Refining a nanobody against a Microbulbifer transcriptional regulator

The target is a transcriptional regulator from Microbulbifer, or possibly one domain of it: MSEAIEDAIKHFGSAGELARQAGVTSMAVSHWKKRGIPVVRALQIDLLTNGQVSKECLRPDIFHPQDAQNDSGVAESSRKAS

The starting nanobody, numbered sequentially along its chain, is: QVQLVESGGGLVQAGGSLRLSCAASGSTFRIILHGWYRQAPGKERELVAAILTRGGRTYYADSVKGRFTISRDNAKNTVYLQMNSLKPEDTAVYYCAAAVRGSEGEYWGQGTQVTVSS

Predicted complex (target, then binder):
Amino acid sequence: MSEAIEDAIKHFGSAGELARQAGVTSMAVSHWKKRGIPVVRALQIDLLTNGQVSKECLRPDIFHPQDAQNDSGVAESSRKAS
Amino acid sequence: QVQLVESGGGLVQAGGSLRLSCAASGSTFRIILHGWYRQAPGKERELVAAILTRGGRTYYADSVKGRFTISRDNAKNTVYLQMNSLKPEDTAVYYCAAAVRGSEGEYWGQGTQVTVSS
């Protein structure tokens, strides 16, 4: 429902300010809302906002949540009982 | 317009090291962020490491933390990926990518093969 792109817009105050901070045009931000944000741009926004708009939210298909990574290390499938 | 050329790939034994380079050239451009991606056969391309050109902040995928180091030579517009303690699962085509000010997307190199044998 809500997009992480909208959260980025709110963080910077406007789509225009997001575009300016990311070094792109406002047309690019419109394209991101329609077609998704490129992986490198998701990382850029994460870094610019100190993680407040995270790459995991912008591109969850690429970046895994940190807690999921910590949990998957041992959890259920790494037992050597069988 | 930006052209990215990777180099430094090759065949190396497990436990060995390689240093990849990505040189950026072309007419008027300002690179904001460099990234290294890799794609193994039958797998999706994944982001391995990235560096912001201003401030030098970095990102590493968990699978390479502590083993790979990304760095940049400001004077040469060149980014490096130092790969240590290489494992067979690091075998992939490594692609350099760059986000440029004023561009919507990213520019890509053609890739360089890294093969790690046991």

Every structure and outcome here reflects how a predictive model sees the interface, and none is a laboratory measurement.

What does E104→N do in the binder's CDR3? Predicted affinity hardly moves. The glutamate rests against target A28 and hydrogen bonds to H31, while asparagine only grazes that area, so the bond seems dispensable. The starting sequence remains the working design.

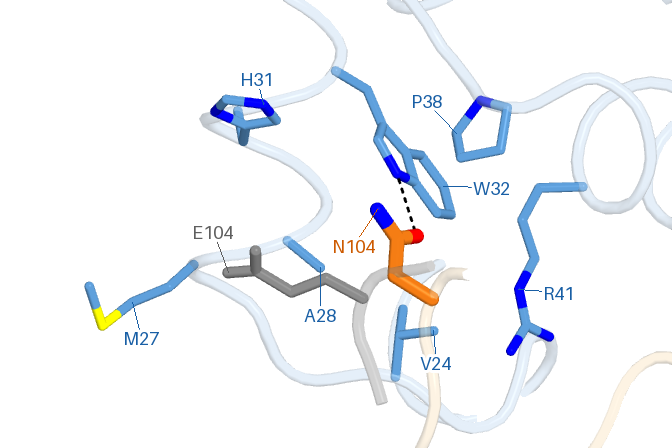
E104→N, with the old side chain in gray, the new one in orange, and target residues including A28, H31 and W32 in blue. Each close-up shows one of several predicted models, with close polar atoms joined by dashes; the text goes by what most predictions agree on, which may be fewer bonds.

How does L52→N fare in CDR2? It is predicted to impair binding and is dropped. Leucine lies against target L47, and with asparagine the binder cannot be placed reliably. A polar amide is probably a poor partner for that hydrophobic side chain.

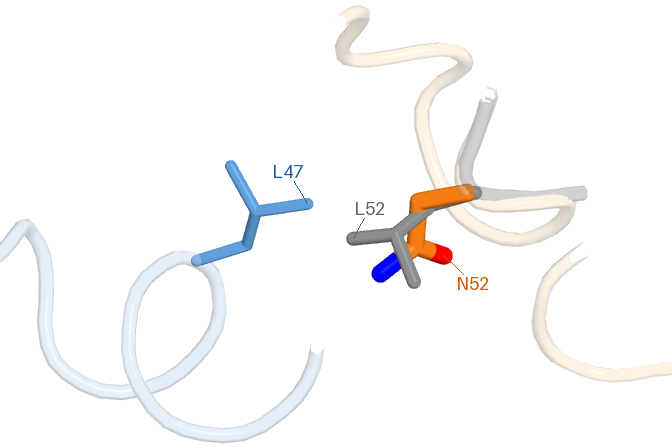
L52→N beside target L47, with the variant laid onto the earlier design's pose.

What about T58→E, further along CDR2? This replacement is predicted to be harmless, though it is not kept. Threonine only brushes target L47, and glutamate finds no lasting partner. Binder Y37 also loses touch with target V39 and V40, at little apparent cost.

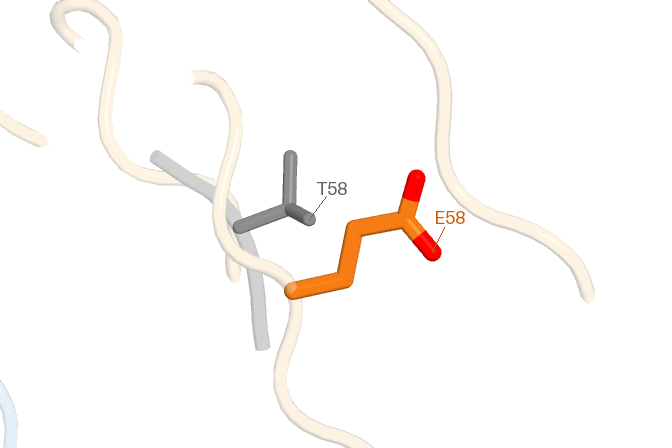
T58→E, with no target residue close enough to be drawn.

What follows from V100→N in CDR3? Predicted affinity falls, so valine stays. Its backbone hydrogen bonds to target R41, whereas the variant's placement is uncertain. Asparagine has the same backbone atoms, so that contact alone does not explain the loss.

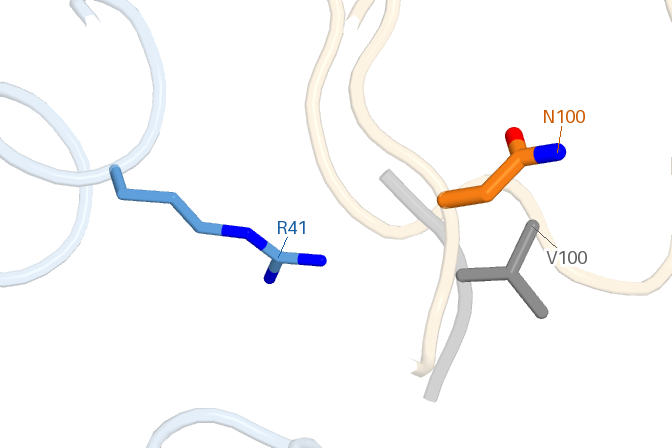
V100→N shown with target R41.

How does the binder take R57→W in CDR2? The change is predicted to be damaging and is discarded. Arginine leans on target L47 and hydrogen bonds to its backbone and to target N50. Tryptophan yields no dependable arrangement, perhaps because a broad, rigid ring fits poorly where a flexible polar chain lay.

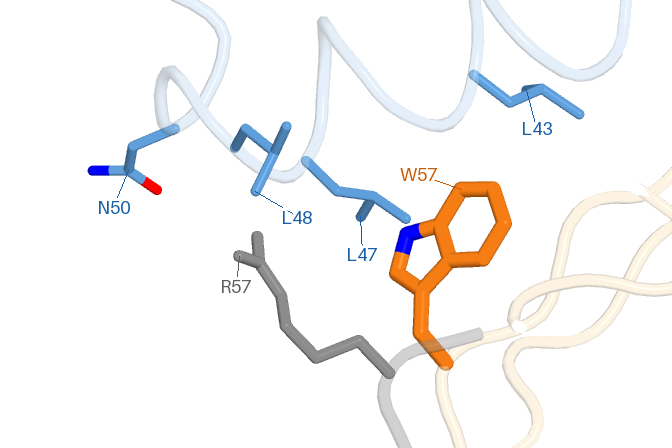
R57→W among target L43, L47, L48 and N50.

And R57→Q, at the same position? Glutamine is predicted to be tolerated. The binder shifts, and the residue still meets target L47 but without arginine's hydrogen bonds. A slender side chain may matter more here than those bonds do. With nothing gained, the working design keeps R57.

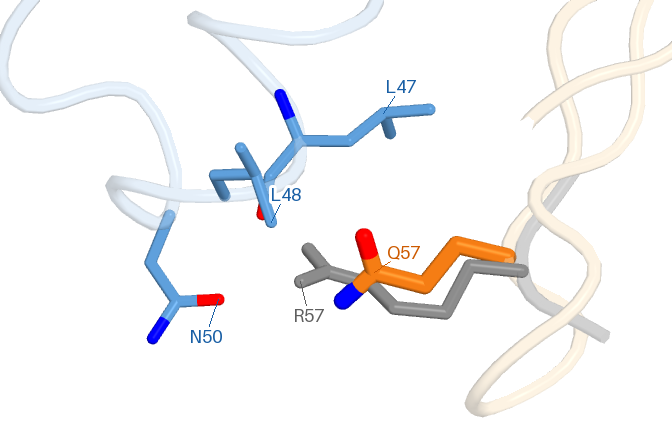
R57→Q near target L47, L48 and N50.

What happens when I32→L in CDR1 comes with S103→Y in CDR3? The pair is predicted to improve binding, and both enter the working design. Isoleucine sits against target Q44, while leucine lightly skims A22, G23, R41 and Q44. Binder position 103 keeps its backbone hydrogen bond to target R41. These contacts offer no clear cause, and neither replacement can be credited alone.

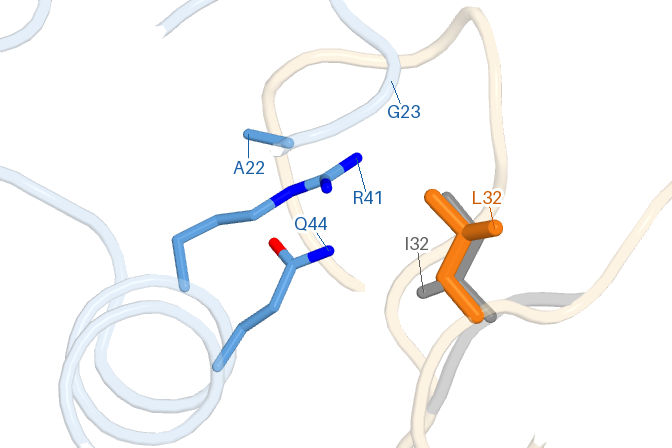
I32→L with target A22, G23, R41 and Q44.

What comes of combining R57→Q in CDR2 with R101→G in CDR3? Together they are predicted to be harmful, and both arginines stay. R57 hydrogen bonds to the target's L47 backbone and N50, and R101 lies against target G23; the variant has no trustworthy placement. The earlier tolerance of glutamine casts suspicion on glycine, which could loosen the loop, but this round does not separate them.

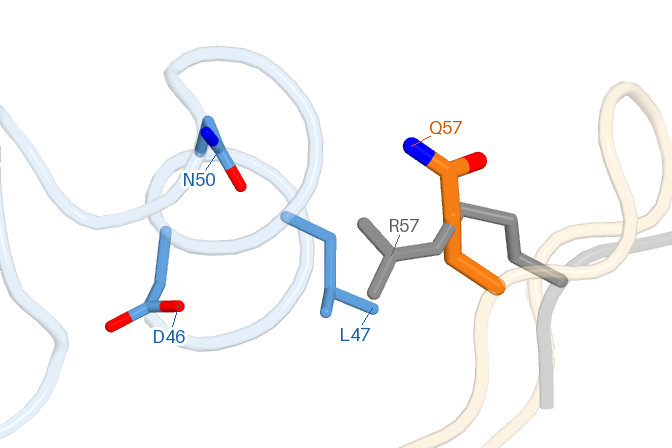
R57→Q alongside target D46, L47 and N50.

Where does G55→N in CDR2 lead? Predicted affinity rises, and N55 joins the working design. Neither glycine nor asparagine holds a consistent contact with the target at this stage, so the contacts leave the gain unexplained. An effect on the loop's shape is one possibility.

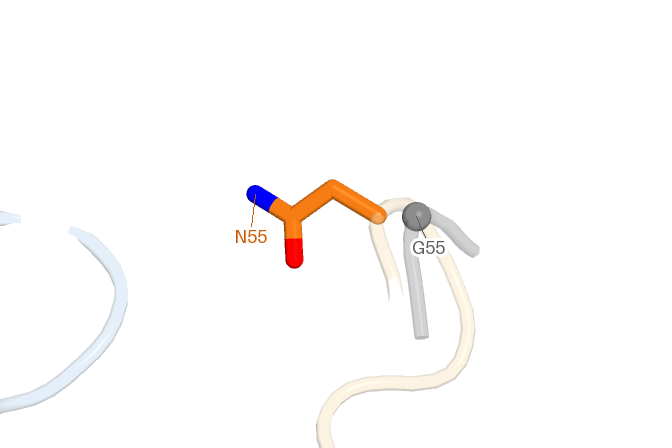
G55→N, with no target residue near enough to appear.

What is the effect of L33→R in CDR1? It is predicted to impair binding severely and is set aside. Leucine nestles among target V40, L43 and Q44, and with arginine the model cannot settle on a complex. This largely nonpolar stretch of helix probably has trouble accommodating a longer, charged side chain.

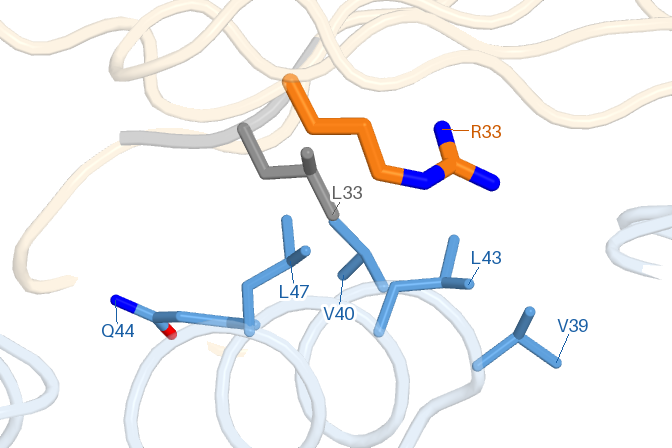
L33→R facing target V39, V40, L43, Q44 and L47.

How does Y59→R play out in CDR2? Predicted affinity stays about level, and tyrosine is retained. The ring lies against target K55. Arginine forms a salt bridge with target D46 and meets target L47, but brings its positive charge close to K55, while binder Y37 loses target V40. The gains and costs plausibly cancel.

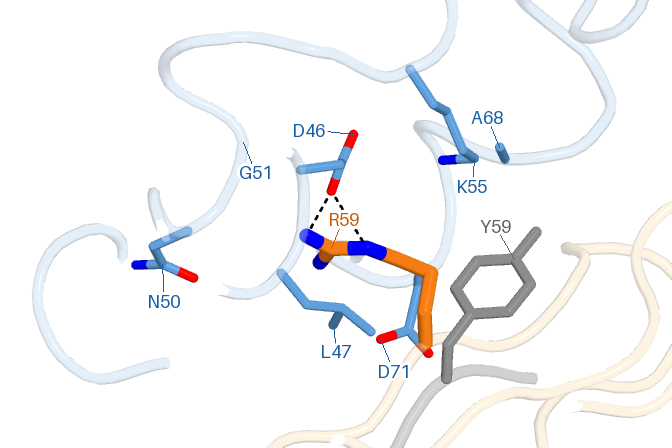
Y59→R with target residues including D46, L47 and K55.

Back in CDR1, what does L33→F bring? Predicted affinity falls sharply, so leucine stays. Phenylalanine keeps the contacts with target V40, L43 and Q44 and adds target L47, and binder L32 settles against target G23. However, the binder's own framework L47 parts from target K55, and binder E106 loses its hydrogen bond to the backbone of target V39. The larger ring may disturb the wider fit even as it touches more locally.

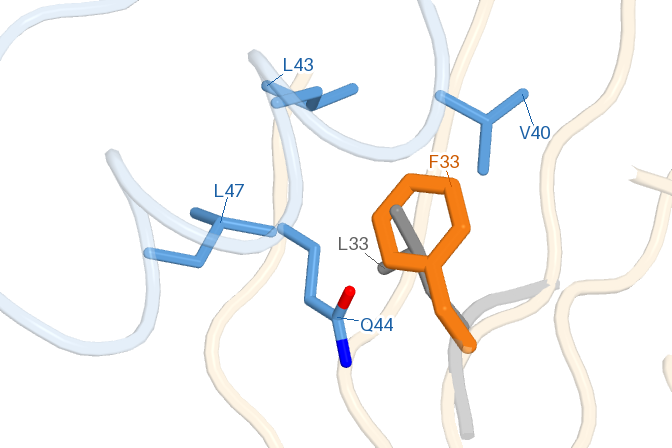
L33→F with target V40, L43, Q44 and L47.

What about A98→P, at the base of CDR3? Proline is predicted to be damaging and is not adopted. Both residues only graze target V40, but binder E104 loses its contact with target H31 and its backbone hydrogen bond to W32, and binder L47 leaves target K55. Proline's constrained backbone may redirect the loop.

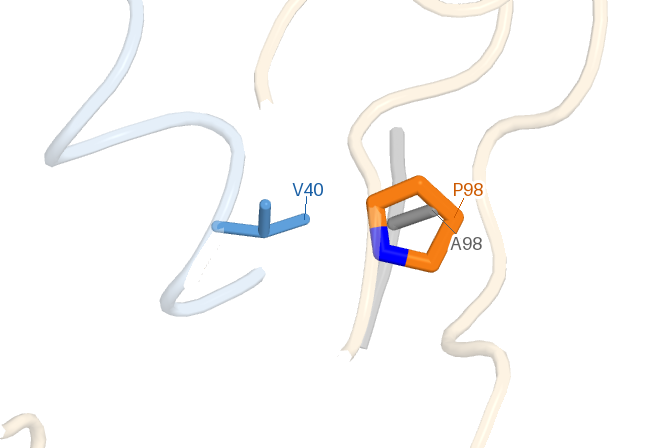
A98→P next to target V40.

How does the interface respond to L32→Y in CDR1? The replacement is predicted to impair binding, and L32 remains. Tyrosine presses against target A22 and G23, which leucine only skims. Meanwhile binder E106 loses target P38 and its bond to the V39 backbone, and binder L47 loses target K55. As at position 33, added bulk seems to cost contacts elsewhere.

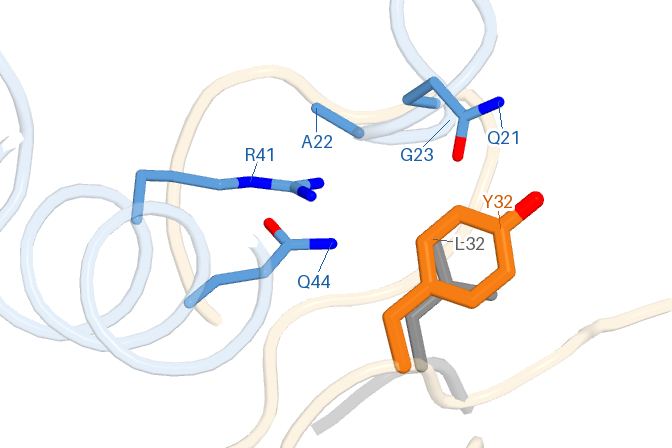
L32→Y near target Q21, A22, G23, R41 and Q44.

What do A50→T in CDR2 and G105→A in CDR3 do together? They are predicted to be harmful, and neither is kept. Position 50 trades target L43 for target L47, and position 105 gives up a backbone hydrogen bond to target R41. Also gone are binder Y37's contact with target V40 and binder E104's backbone bond to target W32. Either enlargement could crowd the interface, and their effects cannot be told apart.

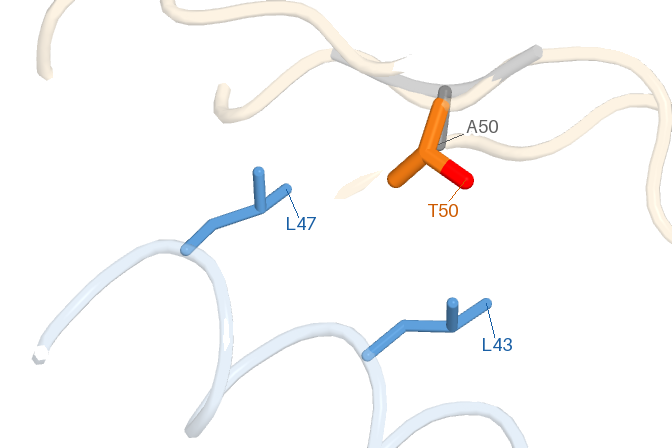
A50→T beside target L43 and L47.

What happens with A99→L in CDR3? It is predicted to be highly advantageous and enters the working design. Alanine meets only target R41, whereas leucine spans V40, R41 and Q44. The binder shifts, bringing its Y59 against target F63 and forming hydrogen bonds from R101 to the target's R20 backbone and from the E104 backbone to target R41. Binder L33 gives up target V40, L43 and Q44, which suggests that the new leucine takes over much of the hydrophobic packing on this helix.

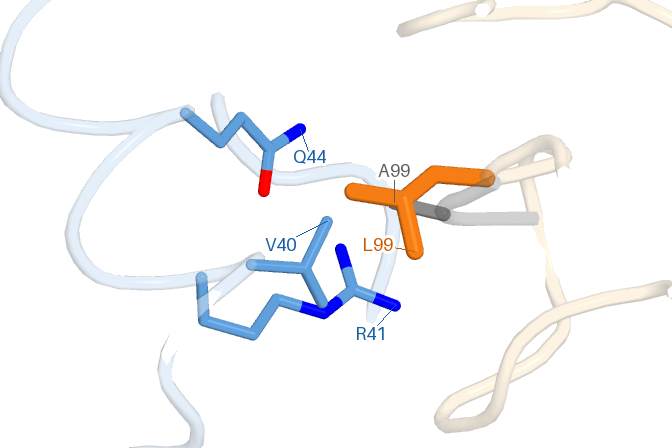
A99→L with target V40, R41 and Q44.

How does A50→D fare in CDR2? Predicted affinity falls steeply, and alanine stays. It now only brushes target L43, yet aspartate leaves the binder without a convincing position. A likely reason is the cost of burying a negative charge beside a hydrophobic surface.

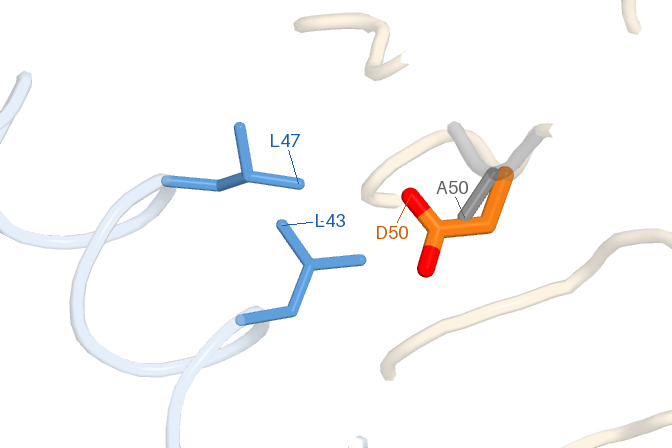
A50→D near target L43 and L47, with the variant laid onto the earlier design's pose.

What does R101→M do in CDR3? Methionine is predicted to be tolerated, but it offers no advantage and is not kept. It preserves arginine's contact with target G23 while losing the hydrogen bond to the target's R20 backbone. A long side chain covering G23 may count for more than the charge.

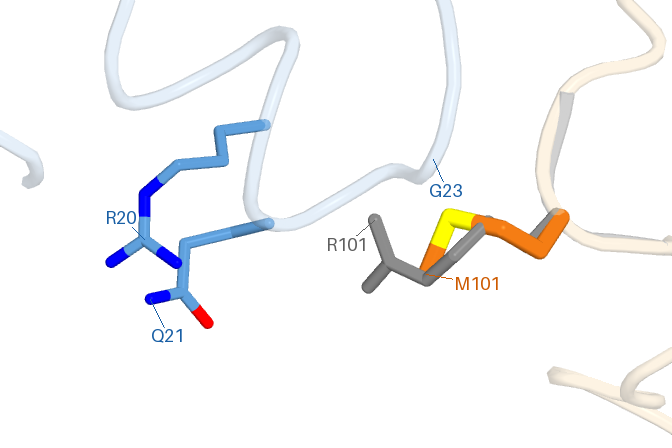
R101→M alongside target R20, Q21 and G23.

The best design overall carries I32→L, G55→N, A99→L and S103→Y. Its interface is modelled with confidence, and it is predicted to bind far better than the starting nanobody: QVQLVESGGGLVQAGGSLRLSCAASGSTFRILLHGWYRQAPGKERELVAAILTRNGRTYYADSVKGRFTISRDNAKNTVYLQMNSLKPEDTAVYYCAALVRGYEGEYWGQGTQVTVSS

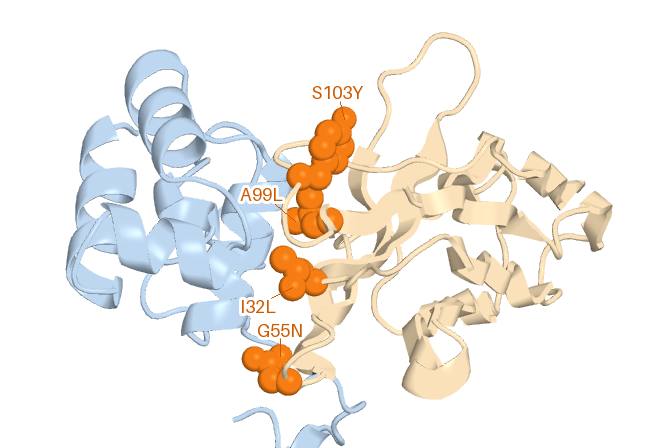
The whole final complex, with the target in pale blue, the binder in pale orange and the side chains that differ from the start as orange spheres.

The predictions favor a binder that covers the target helix from V40 to L48 with medium-sized hydrophobic side chains. Leucine at binder position 99, lying across target V40, R41 and Q44, gives the largest gain. Binder L52 covers target L47 and L48, and binder Y59 rests against target L43, K55 and F63.

Polar contacts surround this center. CDR3 uses its backbone at G102, Y103 and E104 to hold target G23 and R41. In CDR2, R54 hydrogen bonds to target Q21, R57 to target N50, and both R57 and N55 reach the target's L47 backbone in the final complex. There is some freedom at these edges, since Q57, R59, M101 and N104 are each predicted to be tolerated as single replacements in the binder.

The predictions disfavor polar or charged replacements facing the target's leucines, such as N52 and D50 in the binder, and bulky ones at binder positions 32 and 33, at least before L99 shifts the fit. They also favor keeping binder A98 over proline, V100 over asparagine and R57 over tryptophan. A larger side chain appears worthwhile only when the rest of the interface can accommodate it.